# Side-chain changes in a minibinder against a Pseudomonas OmpA-like protein

The target is an OmpA-like domain-containing protein from Pseudomonas.

Target sequence: MRKLVLISLAATLAACSSPPKPPVVDGHDRHAVNDARSQEMIALQANLAQAQEKLRVQQASASDVKFVPASQVVTVNFAYNDAKFFPSWDDQQVLKRLLPTARHVYVRGRTDGRHVTPADERVALGRALAAKNWLVAQGVPATKISVNYVSAGDYVGDNSTNYGRTHNRRVEIEVFQ

Starting binder sequence: MDDREKYIIYNFGGETYKERIEFSDPDDDYDVKLYQLNSDGSPAKLLNGMLLPASLIKLFLELVKERLKNVAVEVYKLR

Computed backbone of the complex, before any changes:
């Protein structure tokens, strides 16, 4: 009969120090906001990125890297129908620390489109190309940069809400060390 | 939607494809478009696009063939 006291104490502990966590890049959070077809595409993209990295390492040397190293993802958001790539100062500092030792960089262009359309396809590609051009200007060889673009889907937020759409209009820059 | 030279069409569920045996520059990027096929084998909608160098296109096609069903891949020279 004293469970209510423990519940109130647990609620207090749950509120303390919710430290920022790095984004988990495994598609788990994306299940809630993507349909089954989009989830299959997310899984395919992850598999292709891993396979491309493993093959590139094998061809360059007989590398025995036990597994594909962990990656970090930097996300840059865009206004509606905008493709100008302006990473924040903080994001630029993260990228400048990661890029000199990057083995490969994946650039994913995304929109908040609900349907596959040529217009959103151009926006998604344009966002990814703007980011690629910025990375090249930072000294990343073009041969280390792969581009992926999706006209609709691969959402990170609920696309039925303004807040979710703001987060879906993005480029993801995944840096593999 | 464009008049760029198309290099390869693979229908993984159909029979029609054309294959260009070699790419002129291994460092050139190609626009690689992956489509979902309709149940009748016709192309439906673009699933995603990629810019891949010639050296990675064969690997990509093998992965698609192994992992996906009822898809088509078209490859265009970027410019």
């Amino acid at each position: 009969m004293r469970k209510l006291v423990l519940i109130s104490l647990a609620a207090t502990l749950a509120a303390c120090s919710s430290p920022p966590k790095p984004p988990v890049v495994d598609g788990h959070d994306r299940h809630a906001v993507n349909d089954a077809r989009s989830q299959e595409m997310i899984a395919l993209q992850a598999n292709l990125a891993q396979a491309q990295e493993k093959l590139r390492v094998q061809q360059a040397s007989a590398s025995d890297v036990k597994f594909v190293p962990a990656s970090q993802v930097v996300t840059v958001n865009f206004a509606y129908n905008d493709a100008k790539f302006f990473p924040s100062w903080d994001d630029q500092q993260v990228l400048k620390r990661l890029l000199p030792t990057a083995r490969h960089v994946y650039v994913r262009g995304r929109t908040d489109g609900r349907h596959v359309t040529p217009a959103d396809e151009r926006v998604a590609l344009g966002r990814a190309l703007a980011a690629k051009n910025w990375l090249v200007a930072q000294g990343v060889p073009a041969t280390k940069i792969s581009v992926n673009y999706v006209s609709a889907g691969d959402y990170v937020g609920d696309n039925s809400t303004n807040y979710g759409r703001t987060h879906n209009r993005r480029v993801e820059i995944e840096v593999f060390q | 939607m464009d008049d760029r030279e198309k290099y390869i069409i693979y229908n993984f569920g159909g029979e029609t494809y054309k294959e260009r045996i070699e790419f002129s520059d291994p460092d050139d990027d190609y626009d690689v478009k992956l489509y979902q096929l309709n149940s009748d084998g016709s192309p439906a909608k673009l699933l995603n696009g990629m810019l891949l160098p010639a050296s990675l296109i064969k690997l990509f096609l093998e992965l698609v063939k192994e992992r996906l069903k009822n898809v088509a891949v078209e490859v265009y020279k970027l410019r």

All structures and binding effects described here are computed, and only experiments could confirm them.

## 1. M50V+F60L

Relative to the starting binder, M50V+F60L is predicted to diminish binding greatly. Originally, M50 in the binder's third strand rests against target N148, and F60 in its helix meets target L48. The variant cannot be placed reliably on the target. Both replacements are smaller and may leave gaps, but their effects cannot be separated.

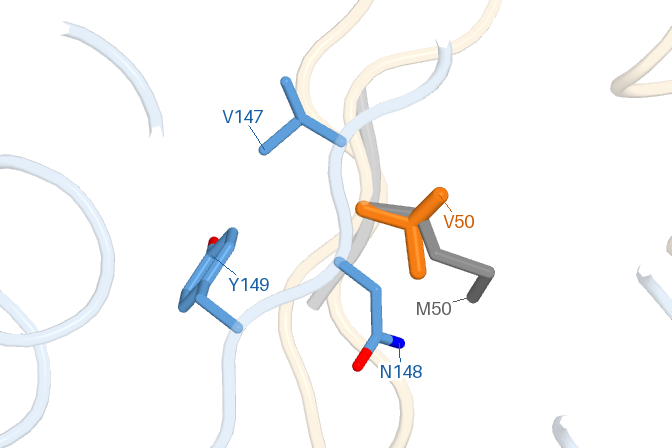
M50V is overlaid on the earlier pose, with the old side chain gray, the new one orange and target V147, N148 and Y149 blue. The close-ups each come from a single predicted structure, whose polar contacts are dashed; the text goes by what most predictions agree on, which may be fewer bonds.

## 2. L63I

L63I is expected to leave affinity about the same. The helix leucine touches target L48 and A51, whereas isoleucine finds no lasting partner and the binder shifts position. Those leucine contacts therefore seem dispensable. The starting binder remains the current lead.

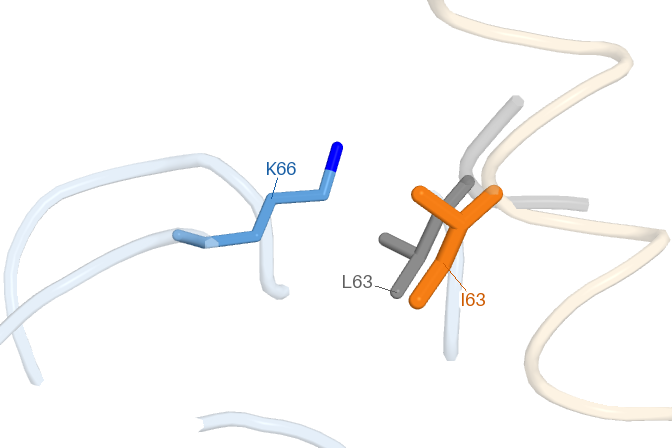
L63I is shown with target K66, the old binder superimposed on the new pose.

## 3. L51F+R67S

A large loss of affinity is expected from L51F+R67S. Binder L51, in the third strand, nestles among target L125, L129 and V147 and forms a backbone hydrogen bond with V147. Binder R67, in the helix, only grazes target L44 and N47. No dependable complex emerges for the variant. An aromatic ring may fit this aliphatic patch poorly, although R67S could also contribute.

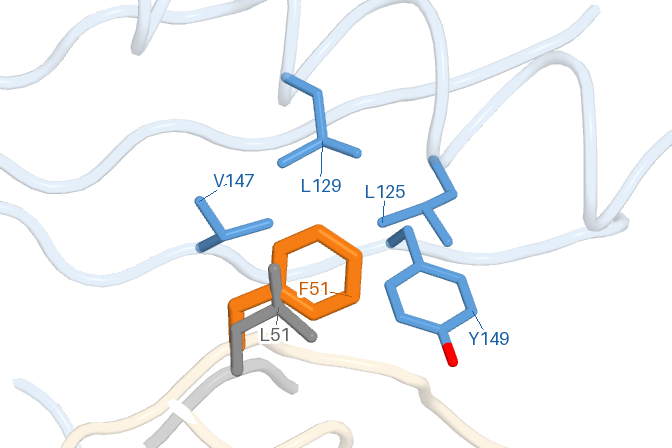
L51F is overlaid on the earlier pose beside target L125, L129, V147 and Y149.

## 4. L56N+L63E

L56N+L63E is predicted to boost binding, and this design becomes the current lead. Both changes replace helix leucines with polar residues. Binder N56 brushes target Q52 just as leucine does, while E63 gives up target L48 and A51 without finding a stable replacement. These contacts do not explain the gain.

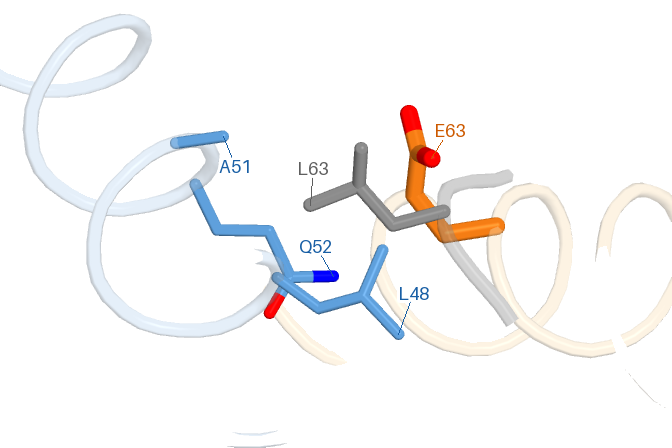
L63E is shown with target L48, A51 and Q52.

## 5. N48M+M50T+L51F+F60N

The combination N48M+M50T+L51F+F60N is expected to reduce affinity sharply. In the current lead's third strand, N48 hydrogen-bonds to target N148, M50 skims target V147 through Y149, and L51 occupies the aliphatic patch. Binder F60 has no persistent target partner at this stage. The variant's placement is uncertain. The recurrence of L51F makes it a suspect, without isolating it.

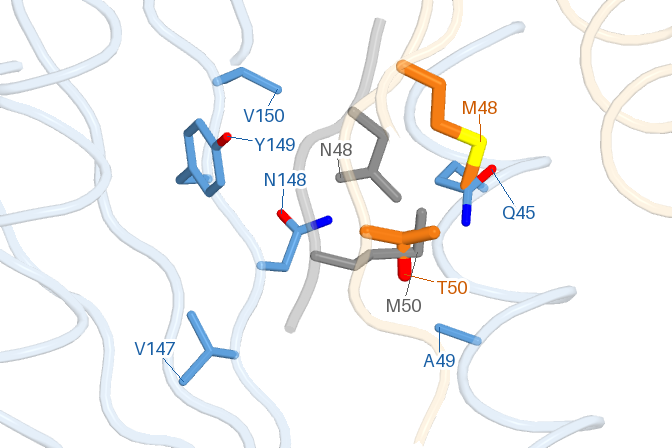
N48M+M50T is overlaid on the earlier pose with target Q45, A49 and V147 through V150.

## 6. Y35H+Q36F+A44V+L52F

Y35H+Q36F+A44V+L52F is predicted to diminish binding severely. In the binder's second strand, Y35 hydrogen-bonds to target E121 and Q36 to target R37. In its third, A44 and L52 lightly touch target V116 and Q52, respectively. Phenylalanine cannot reproduce glutamine's side-chain hydrogen bonds, and histidine has less reach than tyrosine. Lost polar contacts are thus plausible, but there is no reliable model of the variant complex to confirm this.

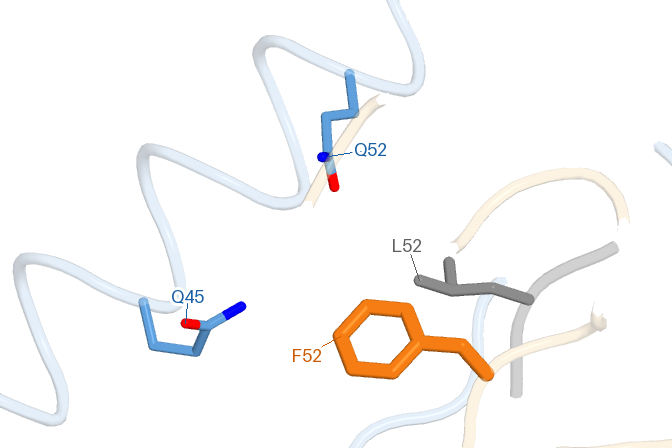
L52F is overlaid on the earlier pose near target Q45 and Q52.

## 7. D2G+L46A

Lower affinity is expected with D2G+L46A. Binder D2 lies in a loop without a regular target partner, whereas third-strand L46 leans against target E121 and Y149. Trimming leucine to alanine removes most of its nonpolar surface and seems the likelier cause, though the variant's bound position is unresolved.

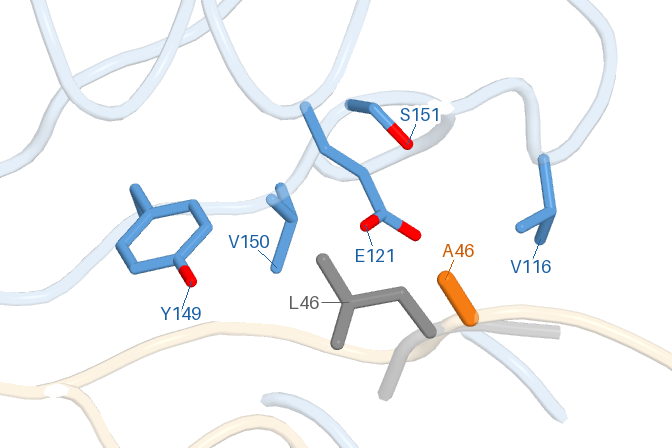
L46A is overlaid on the earlier pose among target V116, E121, Y149, V150 and S151.

## 8. D31L+L52R

Together, D31L+L52R are predicted to diminish binding greatly. Binder D31, in the second strand, lies against target Y149 and hydrogen-bonds to it, which a leucine side chain cannot do. L52R introduces a long, charged side chain where the binder only grazes target Q52. With no trustworthy placement for the variant, either change could be responsible.

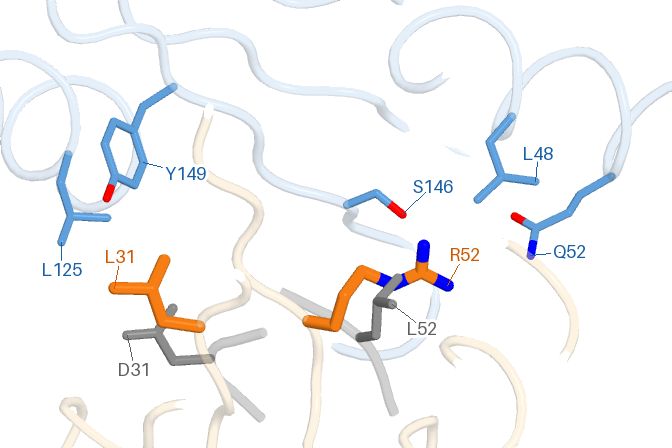
D31L+L52R is shown with target L48, Q52, L125, S146 and Y149.

## 9. L52A

On its own, L52A is expected to reduce affinity steeply. The binder no longer adopts a well-defined position, a result that leucine's faint contact with target Q52 does not explain. L52 may instead support the binder's own fold and hold the third strand in place. A need for leucine's particular shape would also fit the designs containing L52F and L52R.

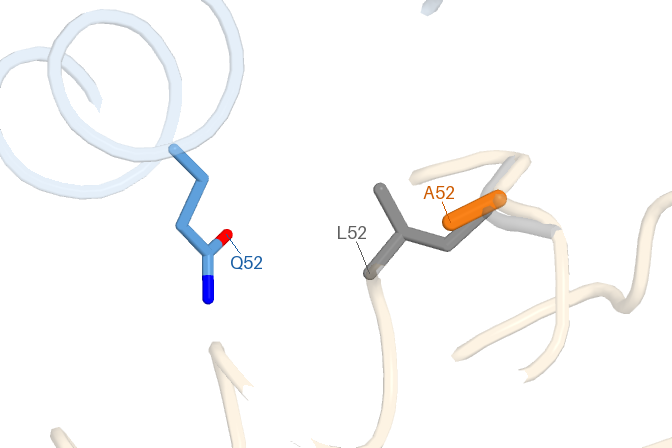
L52A is overlaid on the earlier pose next to target Q52.

## 10. L34Y

L34Y is predicted to diminish binding. This second-strand leucine has no consistent target contact in the current lead, and tyrosine reaches target M41. However, the binder moves, separating its L46 from target Y149 and its L47 from target M41. The new contact apparently fails to repay those losses.

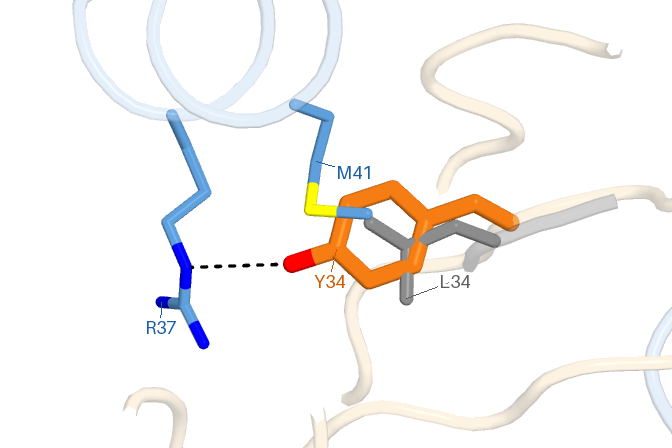
L34Y is shown with target R37 and M41, the old binder superimposed on the new pose.

## 11. L68W

The loop change L68W is expected to reduce affinity. Leucine touches target L44, and the larger tryptophan covers both target L44 and L48. Again the binder shifts, and its L46 parts from target Y149. Extra bulk here seems to disturb more valuable packing elsewhere, and design 4 remains the current lead.

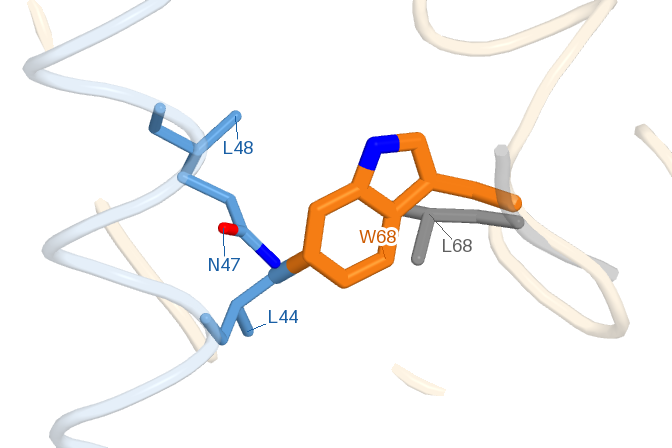
L68W is shown with target L44, N47 and L48, the old binder superimposed on the new pose.

## 12. N48I

N48I is expected to enhance affinity and joins L56N+L63E in the current lead. The third-strand asparagine's hydrogen bond to target N148 disappears. In an adjusted pose, isoleucine still touches that residue and also reaches target I42 and V150. Broader nonpolar packing probably outweighs the lost bond, and isoleucine's preference for strands may help.

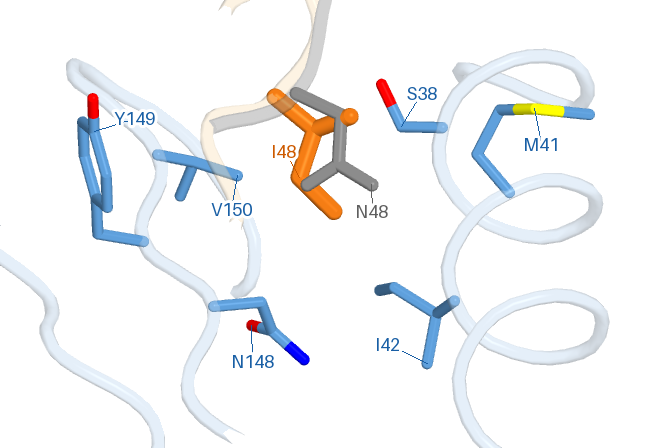
N48I is shown with target S38, M41, I42 and N148 through V150, the old binder superimposed on the new pose.

## 13. K33Y+L46F

For K33Y+L46F, the prediction is greatly diminished binding. Binder K33, in the second strand, forms a salt bridge with target E121 and a hydrogen bond with target Y149, while binder L46 sits against the same residues. Tyrosine removes the positive charge, and the added rings may crowd this site. That reading is tentative because the variant has no clear docking position.

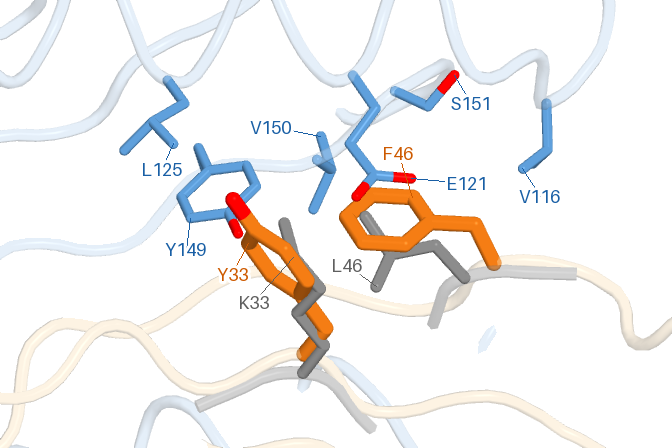
K33Y+L46F is overlaid on the earlier pose with target V116, E121, L125 and Y149 through S151.

## 14. Y17K+K45Y+L51I+R67L

Y17K+K45Y+L51I+R67L is predicted to boost binding, and all four changes enter the current lead. In the binder's third strand, Y45 keeps lysine's contact with target V116 and adds target M41. Binder I51 preserves the packing and backbone hydrogen bond with target V147 and reaches target L129, which leucine no longer does in design 12.

In the helix, R67L trades contact with target A10 and a salt bridge to target E40 for glancing contacts with target L44, N47 and L48. Binder loop position 17 has no stable partner before or after. As the pose adjusts, binder L34 meets target L48, and binder Y35 regains its hydrogen bond to target E121. Improved nonpolar fit is a reasonable explanation, but no single change can take the credit.

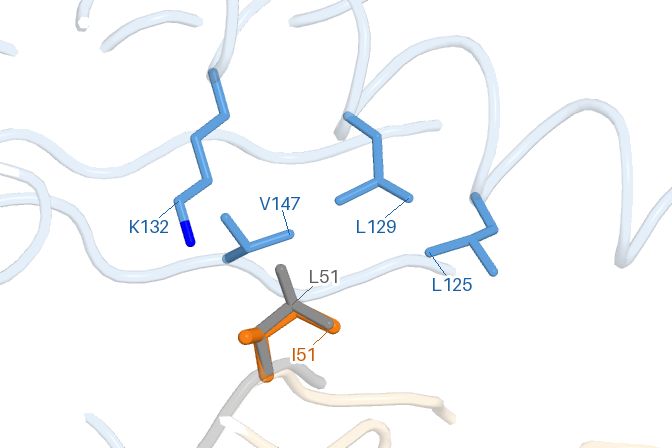
L51I is shown with target L125, L129, K132 and V147, the old binder superimposed on the new pose.

## 15. G13P+L46P+L68M+V75T

G13P+L46P+L68M+V75T is expected to reduce affinity greatly and is not retained. Binder P46 keeps target E121 but loses target Y149, and M68 lacks leucine's contact with target L48. Binder positions 13, in a loop, and 75, in the fourth strand, make no lasting target contact in either design.

The binder also shifts. Its Y45 gains target T117 and P118, and its L34 exchanges target L48 for M41, while target Y149 loses its packing with binder D31 and its hydrogen bond with binder K33. Proline may distort the third strand, although the other changes could share the blame.

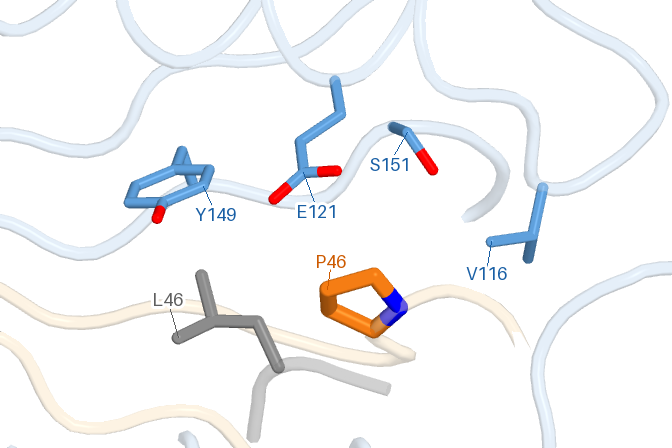
L46P is shown with target V116, E121, Y149 and S151.

## The final design and what the target favors

Design 14 is the best overall, with far stronger predicted binding than the starting binder. It carries Y17K+K45Y+N48I+L51I+L56N+L63E+R67L.

Final binder sequence: MDDREKYIIYNFGGETKKERIEFSDPDDDYDVKLYQLNSDGSPAYLLIGMILPASNIKLFLEEVKELLKNVAVEVYKLR

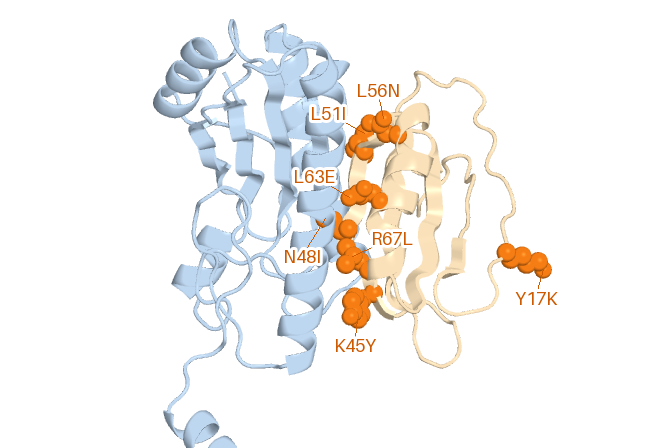
The final complex shows the target in pale blue and the binder in pale orange, with side chains that differ from the start as orange spheres.

The predictions favor a binder strand paired with the target's strand, through backbone hydrogen bonds from binder G49 to target Y149 and from binder I51 to target V147. Aliphatic side chains suit this binder strand: L46 against target E121 and Y149, I48 against target L48, A49, N148 and V150 in the final pose, and I51 against target L129 and V147. The binder's aromatic Y45 extends the interface to target M41 and V116.

Polar partners accompany this pairing. Binder D29 and K33 form salt bridges with target K132 and E121, respectively. Binder D31 and K33 hydrogen-bond to target Y149, and binder Y35 to target E121.

Along the target helix from L44 to L55, the favored surface is mostly hydrophobic, supplied by binder L34, L47, M50, L59, F60, V64 and L68. In the final model, binder N56 also hydrogen-bonds to target Q59, and binder E63 forms a salt bridge with target K54, neither of which is seen when those changes first appear.

The predictions argue against shrinking binder L52 or placing large aromatics at binder positions 34 and 68. Less directly, since the evidence comes from combined changes, they disfavor phenylalanine at binder position 51 and replacement of binder D31, K33 or L46. Overall, they favor added nonpolar contact that leaves the interactions around target Y149 intact.